# Fitting a nanobody to a strand-rich face of LpqH

A surface made largely of β-strands and small residues gives a binder few large side chains to grip. This site on the Mycobacterium tuberculosis lipoprotein LpqH posed that problem, with glycine, alanine and valine lying among polar threonine, serine and asparagine. A nanobody had to cover the nonpolar parts while compensating any polar groups it cut off from water.

Target sequence: MDSGPKVVIDGKDQNVTGSVVCTTAAGNVNIAIGGAATGIAAVLTDGNPPEVKSVGLGNVNGVTLGYTSGTGQGNASATKDGSHYKITGTATGVDMANPMSPVNKSFEIEVTCSTKLAAALEHHHHHH

Starting nanobody: QVQLQESGGGLVQPGGSLRLSCAASGLTGSILFMSWYRQAPGKERELVATTFFGGIFTQYADSVKGRFTISRDNAKNTVSLQMNSLKPEDTAVYYCNLLLSRDDGAPQYWGQGTQVTVSS

In silico complex, binder last:
């Protein structure tokens, strides 16, 4: 079974599918899941443990959530094990079923920022 | 090449207003986040405001809530920051930031910054 991304909101797996892309640059690890269609993204520091700068969950089964460090709202923390990241916390947002009332929900994101693309390109290049 | 161009900074008296603008060009992907950060001398860069998902959802630092409003023009790939009731504590270089989603990564870009000075 492919270990795709895991996105959990209020303890319920959201069954998110799609590509995980990651960029490490300028002291950050930037993560995007499922492209612009789902709008799931995170910015972490590249330290160990990483610090969470921002998380966005665009429209995940009718729920939009955001966390940004420095707002005093919500919380987030991350752990890193090799290229595997787990981000957990609480975020604020809207439920599109009742968009006039802000919500506060727990979230969990688990992803692997693989070097598989780089390794696959290197393996393909060497062709043994 | 992705470029971010900030404009609208300047010198203003306390209680005054400024409107910052940031235009993104050369995009190679879809914008996920656009944000304003600021950095005062001797301090770390800090969040001011973030807009997510085409401007549908916004968040603000506590120190600017009720005074600043972020808005986004998706057709022009522009984010603006309306700053009202300015205080000397708002004096800083203001930086535009964006996060792209591309097939091969999720790069972040920063503008060069625009100076805002609030002084009596």
């Amino acid at each position: 079974m492919d270990s795709g991304p895991k996105v959990v909101i209020d303890g319920k797996d959201q069954n998110v599918t799609g590509s995980v892309v990651c960029t490490t640059a300028a002291g950050n690890v930037n993560i995007a899941i499922g492209g612009a269609a789902t709008g799931i993204a995170a910015v972490l520091t590249d330290g160990n443990p990483p610090e969470v700068k921002s998380v966005g969950l665009g429209n995940v089964n009718g729920v939009t959530l955001g966390y940004t460090s420095g707002t005093g709202q919500g919380n987030a923390s991350a752990t890193k094990d090799g290229s595997h990241y787990k981000i957990t916390g609480t975020a604020t947002g809207v439920d599109m079923a009742n968009p006039m009332s802000p919500v506060n929900k727990s979230f969990e994101i688990e992803v692997t920022c693989s070097t598989k693309l780089a390794a696959a390109l290197e393996h393909h290049h060497h062709h043994h | 090449q992705v470029q971010l161009q900030e404009s609208g900074g300047g010198l203003v008296q306390p209680g005054g207003s400024l409107r910052l603008s940031c235009a993104a060009s050369g995009l190679t992907g879809s914008i996920l986040f656009m944000s304003w950060y600021r950095q005062a001398p001797g301090k770390e860069r800090e969040l001011v405001a973030t807009t997510f998902f085409g401007g549908i959802f916004t968040q603000y630092a506590d120190s600017v809530k009720g005074r600043f409003t972020i808005s986004r023009d998706n057709a022009k790939n522009t984010v603006s920051l309306q700053m009202n009731s300015l205080k000397p504590e708002d004096t800083a270089v203001y930086y535009c930031n964006l996060l792209l989603s591309r097939d091969d990564g999720a790069p972040q870009y920063w503008g060069q910054g625009t100076q805002v000075t609030v002084s009596s």

All structures and effects here were computed rather than measured, each effect resting on how a structure prediction model rated the interface. Numbering is sequential along each chain, with no antibody scheme. Each mutant was compared with the parent sequence, the best design up to that point, and its mutations were discarded unless it improved on that parent.

## Ala106Ile

Ala106, in the nanobody's third binding loop (CDR3), lay against target Ala32 and hydrogen-bonded through its backbone to target Asn30. Isoleucine was predicted to weaken binding greatly. No reliable complex emerged, but a branched side chain may have crowded a spot where the backbone approached the target closely.

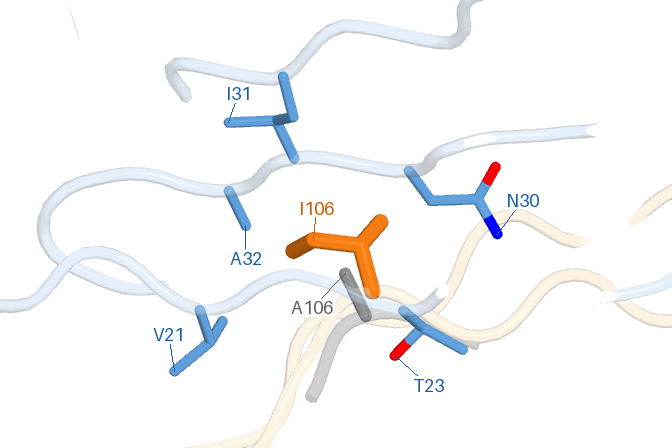
Ala106Ile is overlaid on the parent pose, with the old side chain gray, the new one orange and target residues, including Asn30 and Ala32, blue. Each close-up shows one of several predicted models, with close polar atoms joined by dashes; the description keeps to bonds found in a majority of the models.

## Gly105Met

Methionine replaced the neighboring Gly105, which only grazed target Val21. Predicted binding weakened sharply, and the nanobody could not be placed with confidence. Glycine allows backbone shapes that other residues resist, so the loop may have needed that freedom, or simply lacked room.

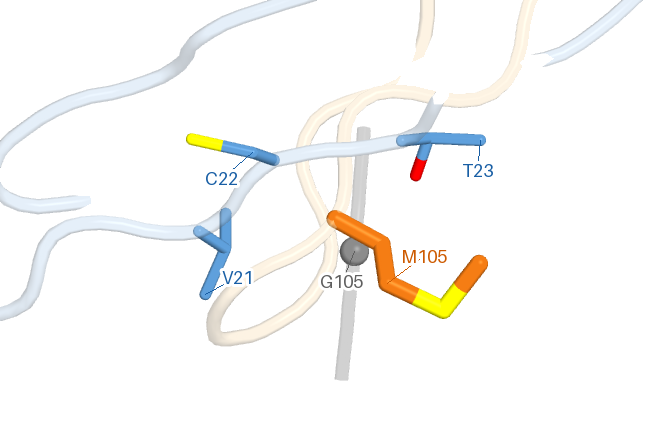
Gly105Met is overlaid on the parent pose near target Val21, Cys22 and Thr23.

## Phe33Tyr + Gly105Arg

This mutant added a hydroxyl to CDR1 Phe33, which covered target Ser54, Val55 and Gly56, and put arginine at nanobody position 105, beside target Val21. The pair was predicted to weaken binding severely, with no dependable pose. Losing the glycine might have been enough, but the effects could not be separated.

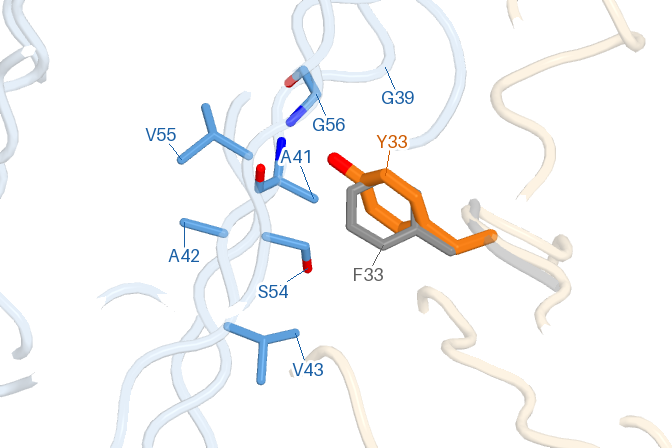
Phe33Tyr is overlaid on the parent pose near target Ser54, Val55 and Gly56.

## Phe52Trp

In CDR2, Phe52 rested on target Gly56, where the lack of a side chain lets a ring approach the backbone. Tryptophan weakened predicted binding by a wide margin. The binding geometry became uncertain, perhaps because the larger indole did not fit the same space.

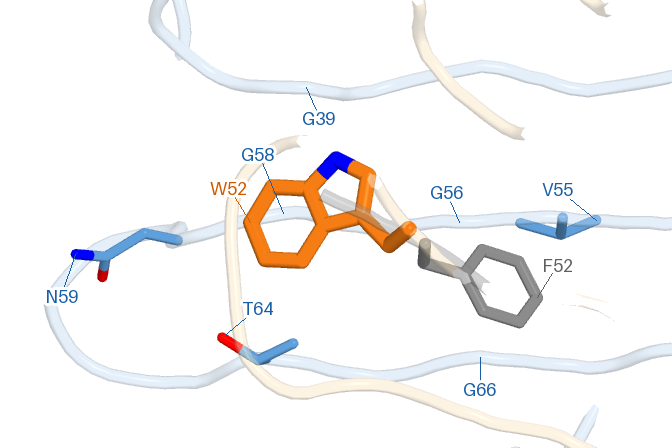
Phe52Trp is overlaid on the parent pose near target Gly56, Gly58 and Thr64.

## Thr50Lys

Thr50 of CDR2, in marginal contact with target Thr68, became lysine. The mutation was predicted to weaken binding greatly and gave no trustworthy complex. A long, charged side chain may have been hard to accommodate here without an acidic partner.

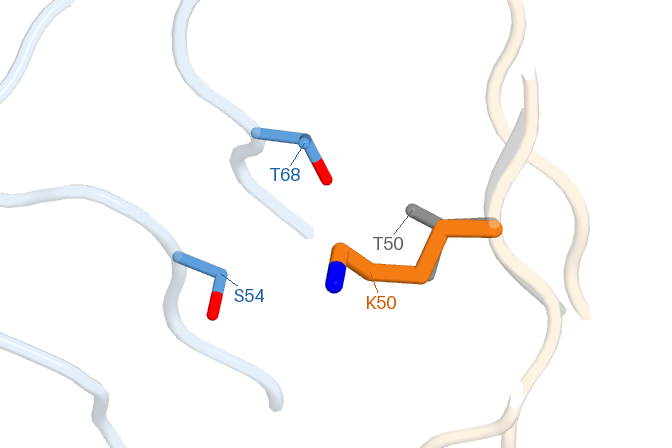
Thr50Lys is overlaid on the parent pose near target Ser54 and Thr68.

## Gln108His

Gln108 of CDR3 leaned on target Val43. With histidine there, modelled binding was much weaker and the pose unresolved. One possibility is that a rigid ring could not follow the path of glutamine's flexible chain.

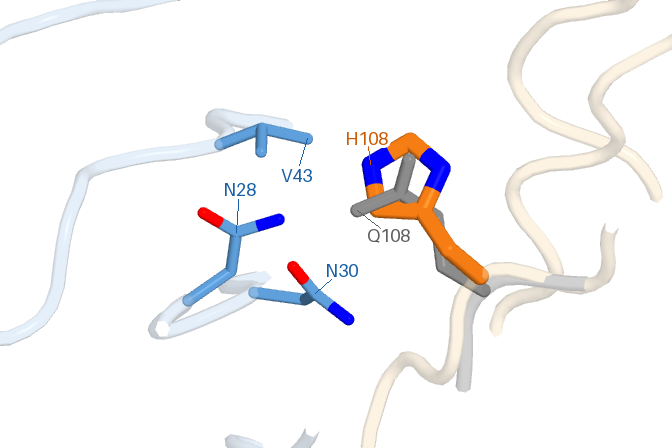
Gln108His is overlaid on the parent pose near target Asn28, Asn30 and Val43.

## Gly105Phe

Phenylalanine took the place of nanobody Gly105, at the edge of target Val21. It was predicted to weaken binding heavily, again without a credible pose. Together with the methionine result, this suggested that glycine's size or flexibility mattered more than extra nonpolar surface.

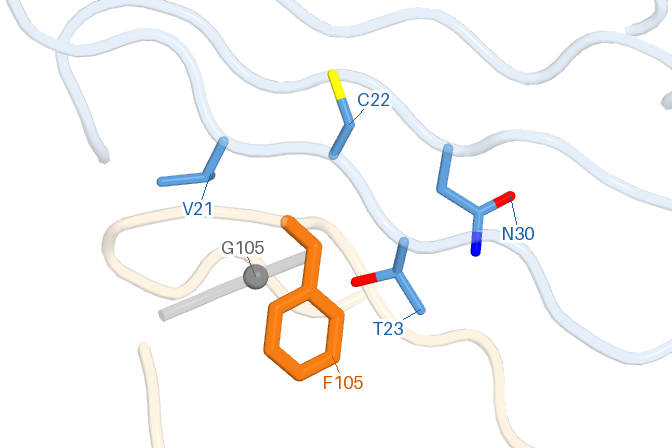
Gly105Phe is overlaid on the parent pose near target Val21, Thr23 and Asn30.

## Thr50Asn

Asparagine replaced nanobody Thr50, which scarcely reached target Thr68. This was predicted to strengthen binding, and the mutant became the parent sequence. Asn50 hydrogen-bonded to target Thr68, while nanobody Ser30 and Ile56 gained contacts with target Ala36 and Thr64, respectively. A short, neutral amide probably reached a partner that threonine missed, without lysine's length and charge.

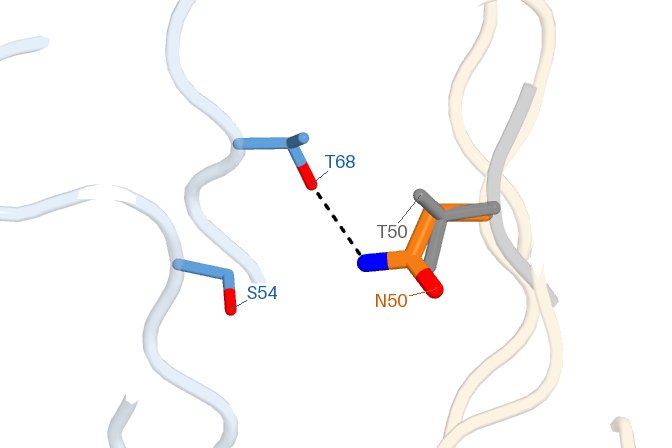
Thr50Asn is shown with target Ser54 and Thr68.

## Ala106Val

In the new parent sequence, Ala106 sat against target Asn30, and its backbone hydrogen-bonded to target Thr23 and Asn30. Valine was predicted to weaken binding greatly. The complex was poorly defined, as with isoleucine, consistent with little tolerance for branching here.

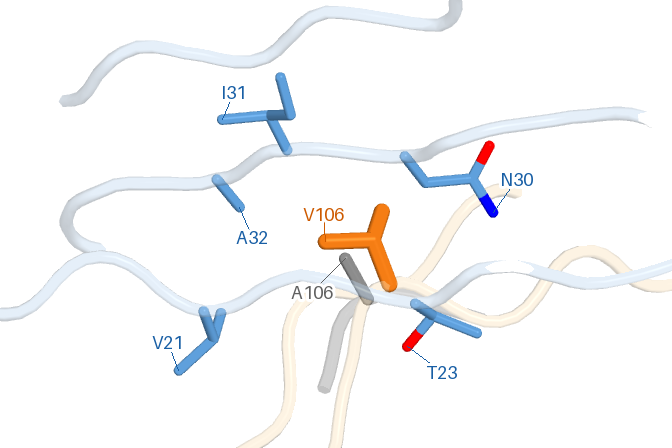
Ala106Val is overlaid on the parent pose near target Thr23, Asn30 and Ala32.

## Ala106Gly

Glycine removed the methyl group of nanobody Ala106, beside target Asn30. Predicted binding weakened steeply, and no pose was convincing. Crowding could not explain this result, so the methyl may have supplied useful packing or steadied the hydrogen-bonding backbone.

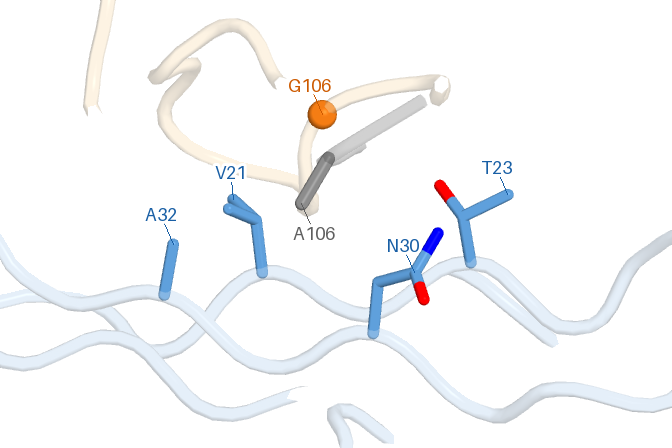
Ala106Gly is overlaid on the parent pose near target Thr23 and Asn30.

## Ala106Ser

Serine added a hydroxyl to nanobody Ala106, the partner of target Thr23 and Asn30. Even this small mutation was predicted to weaken binding severely, leaving the pose in doubt. The position seemed to need a side chain both small and nonpolar.

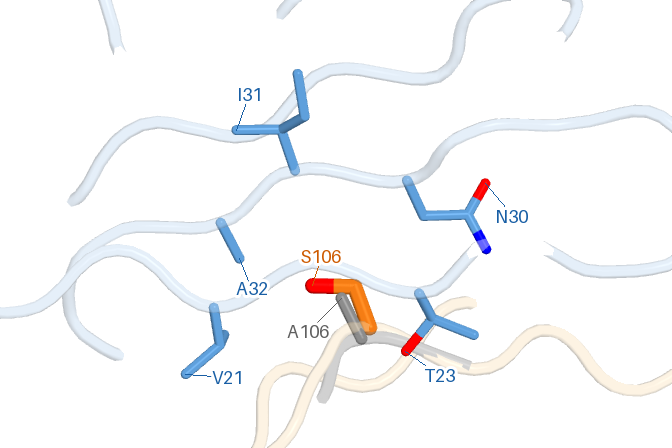
Ala106Ser is overlaid on the parent pose near target Thr23, Asn30 and Ala32.

## Ser101Leu

Ser101 of CDR3 skimmed target Val21, Ala32 and Gly34. Leucine there weakened predicted binding greatly. It did reach target Ala32, Ala36 and Gly39, and nanobody Phe53 gained target Thr64. However, nanobody Ser30, Phe33 and Phe53 lost contact with target Ala36, Ala41 and Gly39, respectively. Leucine may have won its local packing by unsettling the other loops.

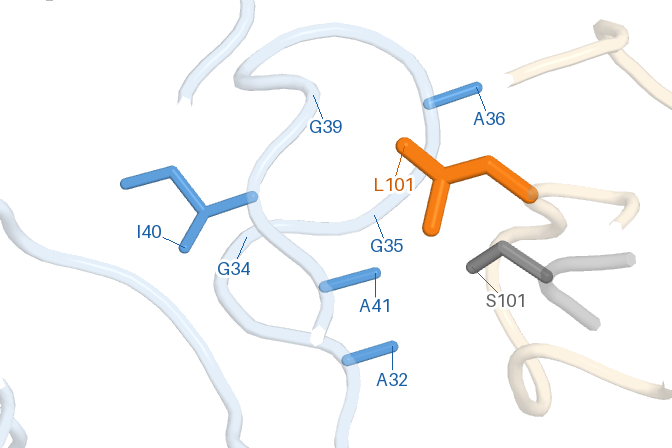
Ser101Leu is shown with target Ala32, Ala36 and Gly39.

## Ser30Glu + Phe53Leu

Glutamate replaced CDR1 Ser30, which touched target Ala36, and leucine replaced CDR2 Phe53, which spanned target Gly39 to Ala41 and Gly56 to Gly58. Together they were predicted to weaken binding. The nanobody adopted a different pose, with Glu30 hydrogen-bonding to the backbone of target Ala36 and Leu53 keeping only target Gly39, Ala41 and Gly56. Reduced packing may have outweighed the new bond, although neither mutation was tested alone.

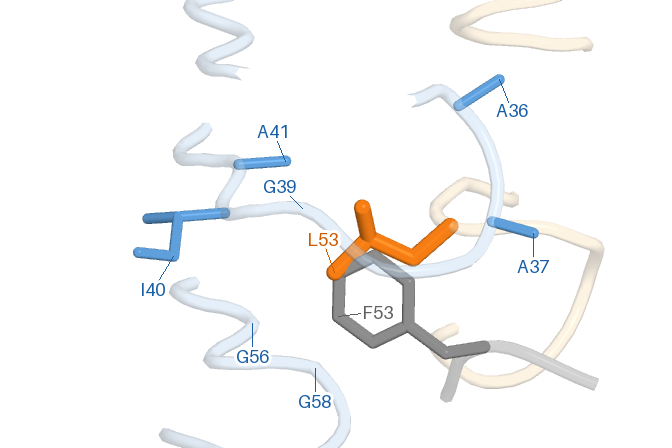
Phe53Leu is shown with target Gly39, Ala41 and Gly56.

## Phe53Gln + Ser101Phe

Nanobody Phe53, lying across the target segments around Gly39 and Gly56, became glutamine, while Ser101, lightly touching target Val21, Ala32 and Gly34, became phenylalanine. The combination was predicted to strengthen binding, and both mutations joined Asn50 in the parent sequence.

Phe101 settled against target Val21, Ala32 and Gly35. Gln53 met target Gly58 and Thr64 and hydrogen-bonded to the backbone of target Asn59. Nanobody Phe33 gained target Val55, although nanobody Ser30, Ile56 and Gln108 lost packing contacts. The new ring may have suited the nonpolar patch at target Val21, which leucine had not covered, but the gain belonged to the pair.

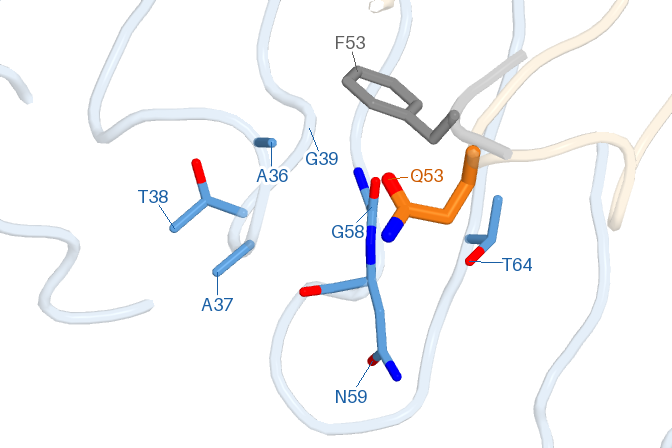
Phe53Gln is shown with target Gly58, Asn59 and Thr64.

## Phe33Trp

Nanobody Phe33 now covered target Ala41, Val43, Val55 and Gly56. Enlarging it to tryptophan was predicted to weaken binding sharply. Trp33 kept those contacts and added target Ser54, and nanobody Ser30 and Phe101 also gained packing. Yet nanobody Gln53 and Gln59 lost hydrogen bonds to target Asn59 and Thr92, respectively, and nanobody Leu99 left target Val43. The bulkier ring plausibly shifted the surrounding interface.

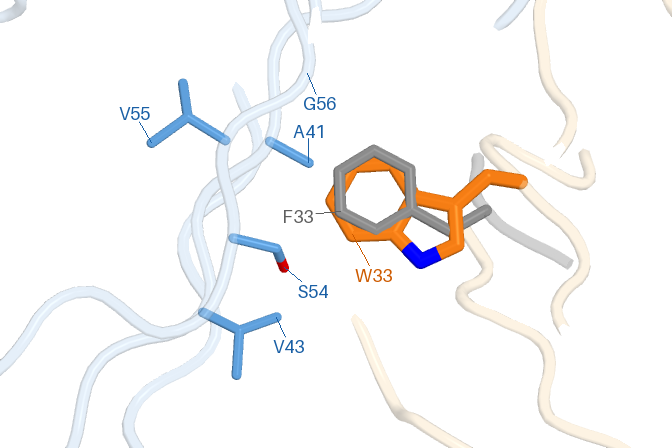
Phe33Trp is shown with target Ala41, Val43, Ser54 and Gly56.

## Phe52Tyr

Tyrosine added a hydroxyl to nanobody Phe52, which lay on target Gly56 and Gly66. Predicted binding strengthened, and Tyr52 was carried into the parent sequence. It hydrogen-bonded to the backbone of target Gly39, Leu57 and Gly58 and packed against target Gly39, Gly56, Gly58 and Thr64.

Nearby, nanobody Asn50 added packing on target Thr68, nanobody Phe57 traded target Thr92 for Thr64 and Leu65, and nanobody Gln53 released target Gly58 and Asn59. The hydroxyl probably satisfied backbone groups left accessible by the glycines, without tryptophan's width.

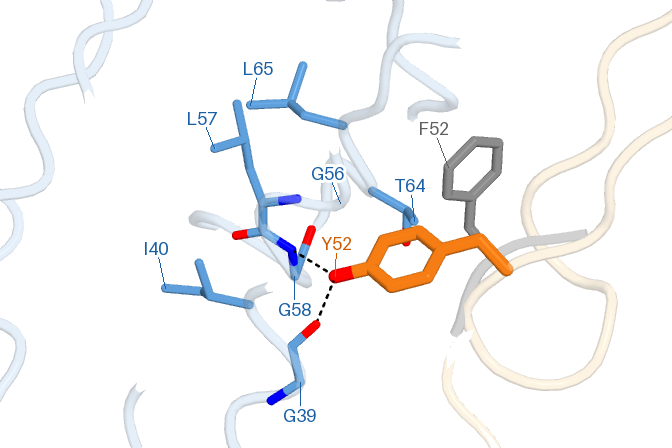
Phe52Tyr is shown with target Gly39, Leu57 and Gly58.

## Tyr52Thr + Ala106Ser

Threonine replaced nanobody Tyr52, bonded to target Gly39, Leu57 and Gly58, and serine replaced nanobody Ala106, bonded to target Thr23 and Asn30. These mutations were predicted to weaken binding greatly, and no reliable pose remained. Threonine was probably too short to stand in for tyrosine, but Ala106Ser alone had already harmed an earlier parent, so threonine's share was unknown.

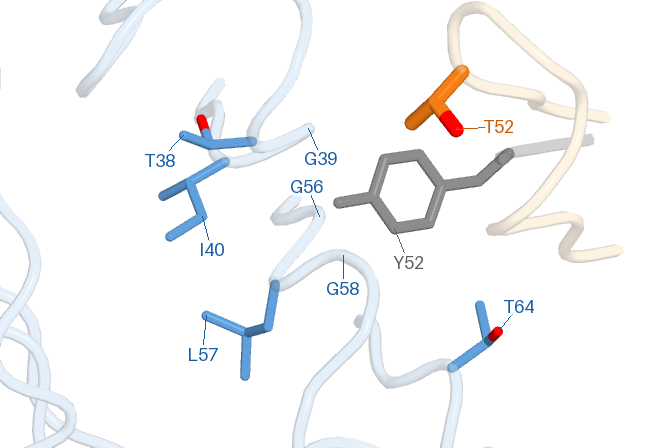
Tyr52Thr is shown with target Gly39, Gly56 and Gly58.

## Phe57His

Phe57 of CDR2 lay along target Thr64, Leu65 and Gly66. With histidine, modelled binding weakened drastically and the nanobody's placement became uncertain. The smaller, more polar ring may have covered this strand poorly while costing more to remove from water.

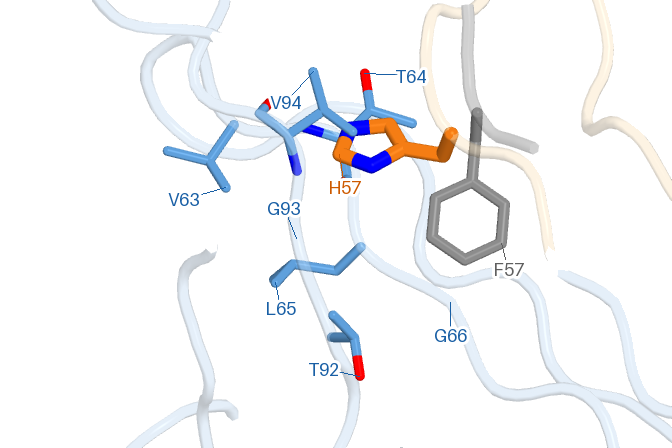
Phe57His is overlaid on the parent pose near target Thr64, Leu65 and Gly66.

## Thr50Asn + Phe52Tyr + Phe53Gln + Ser101Phe

The best design overall carried these four mutations. Together they were predicted to strengthen binding greatly over the starting nanobody, with a confidently modelled interface.

Final sequence: QVQLQESGGGLVQPGGSLRLSCAASGLTGSILFMSWYRQAPGKERELVANTYQGGIFTQYADSVKGRFTISRDNAKNTVSLQMNSLKPEDTAVYYCNLLLFRDDGAPQYWGQGTQVTVSS

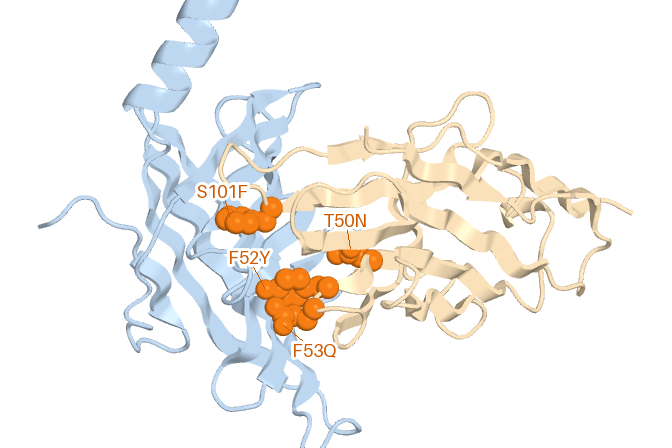
The whole final complex is shown with LpqH pale blue, the nanobody pale orange and the mutated side chains as orange spheres.

For this face of LpqH, the predictions favored single aromatic rings laid over small residues and backbone. Nanobody Phe33 covered the patch around target Ala41, Val43 and Gly56, flanked by nanobody Leu32 and Leu99. Nanobody Phe57 covered target Thor64 to Gly66, and nanobody Phe101, favored in combination with Gln53, covered target Val21 and Ala32.

They also favored neutral polar groups within reach of a partner: nanobody Tyr52 for the backbone around target Gly39 and Gly58, nanobody Asn50 and Gln59 for target Thr68, and nanobody Gln108 for target Asn30. Where CDR3 met target Thr23 and Asn30, they favored keeping the nanobody's Gly105 and Ala106 unchanged.

The predictions argued against tryptophan at nanobody positions 33 and 52, lysine at 50, histidine at 57 and 108, and leucine at 101. In particular, they cautioned against side chains that gained local contacts while disturbing those of the neighboring loops.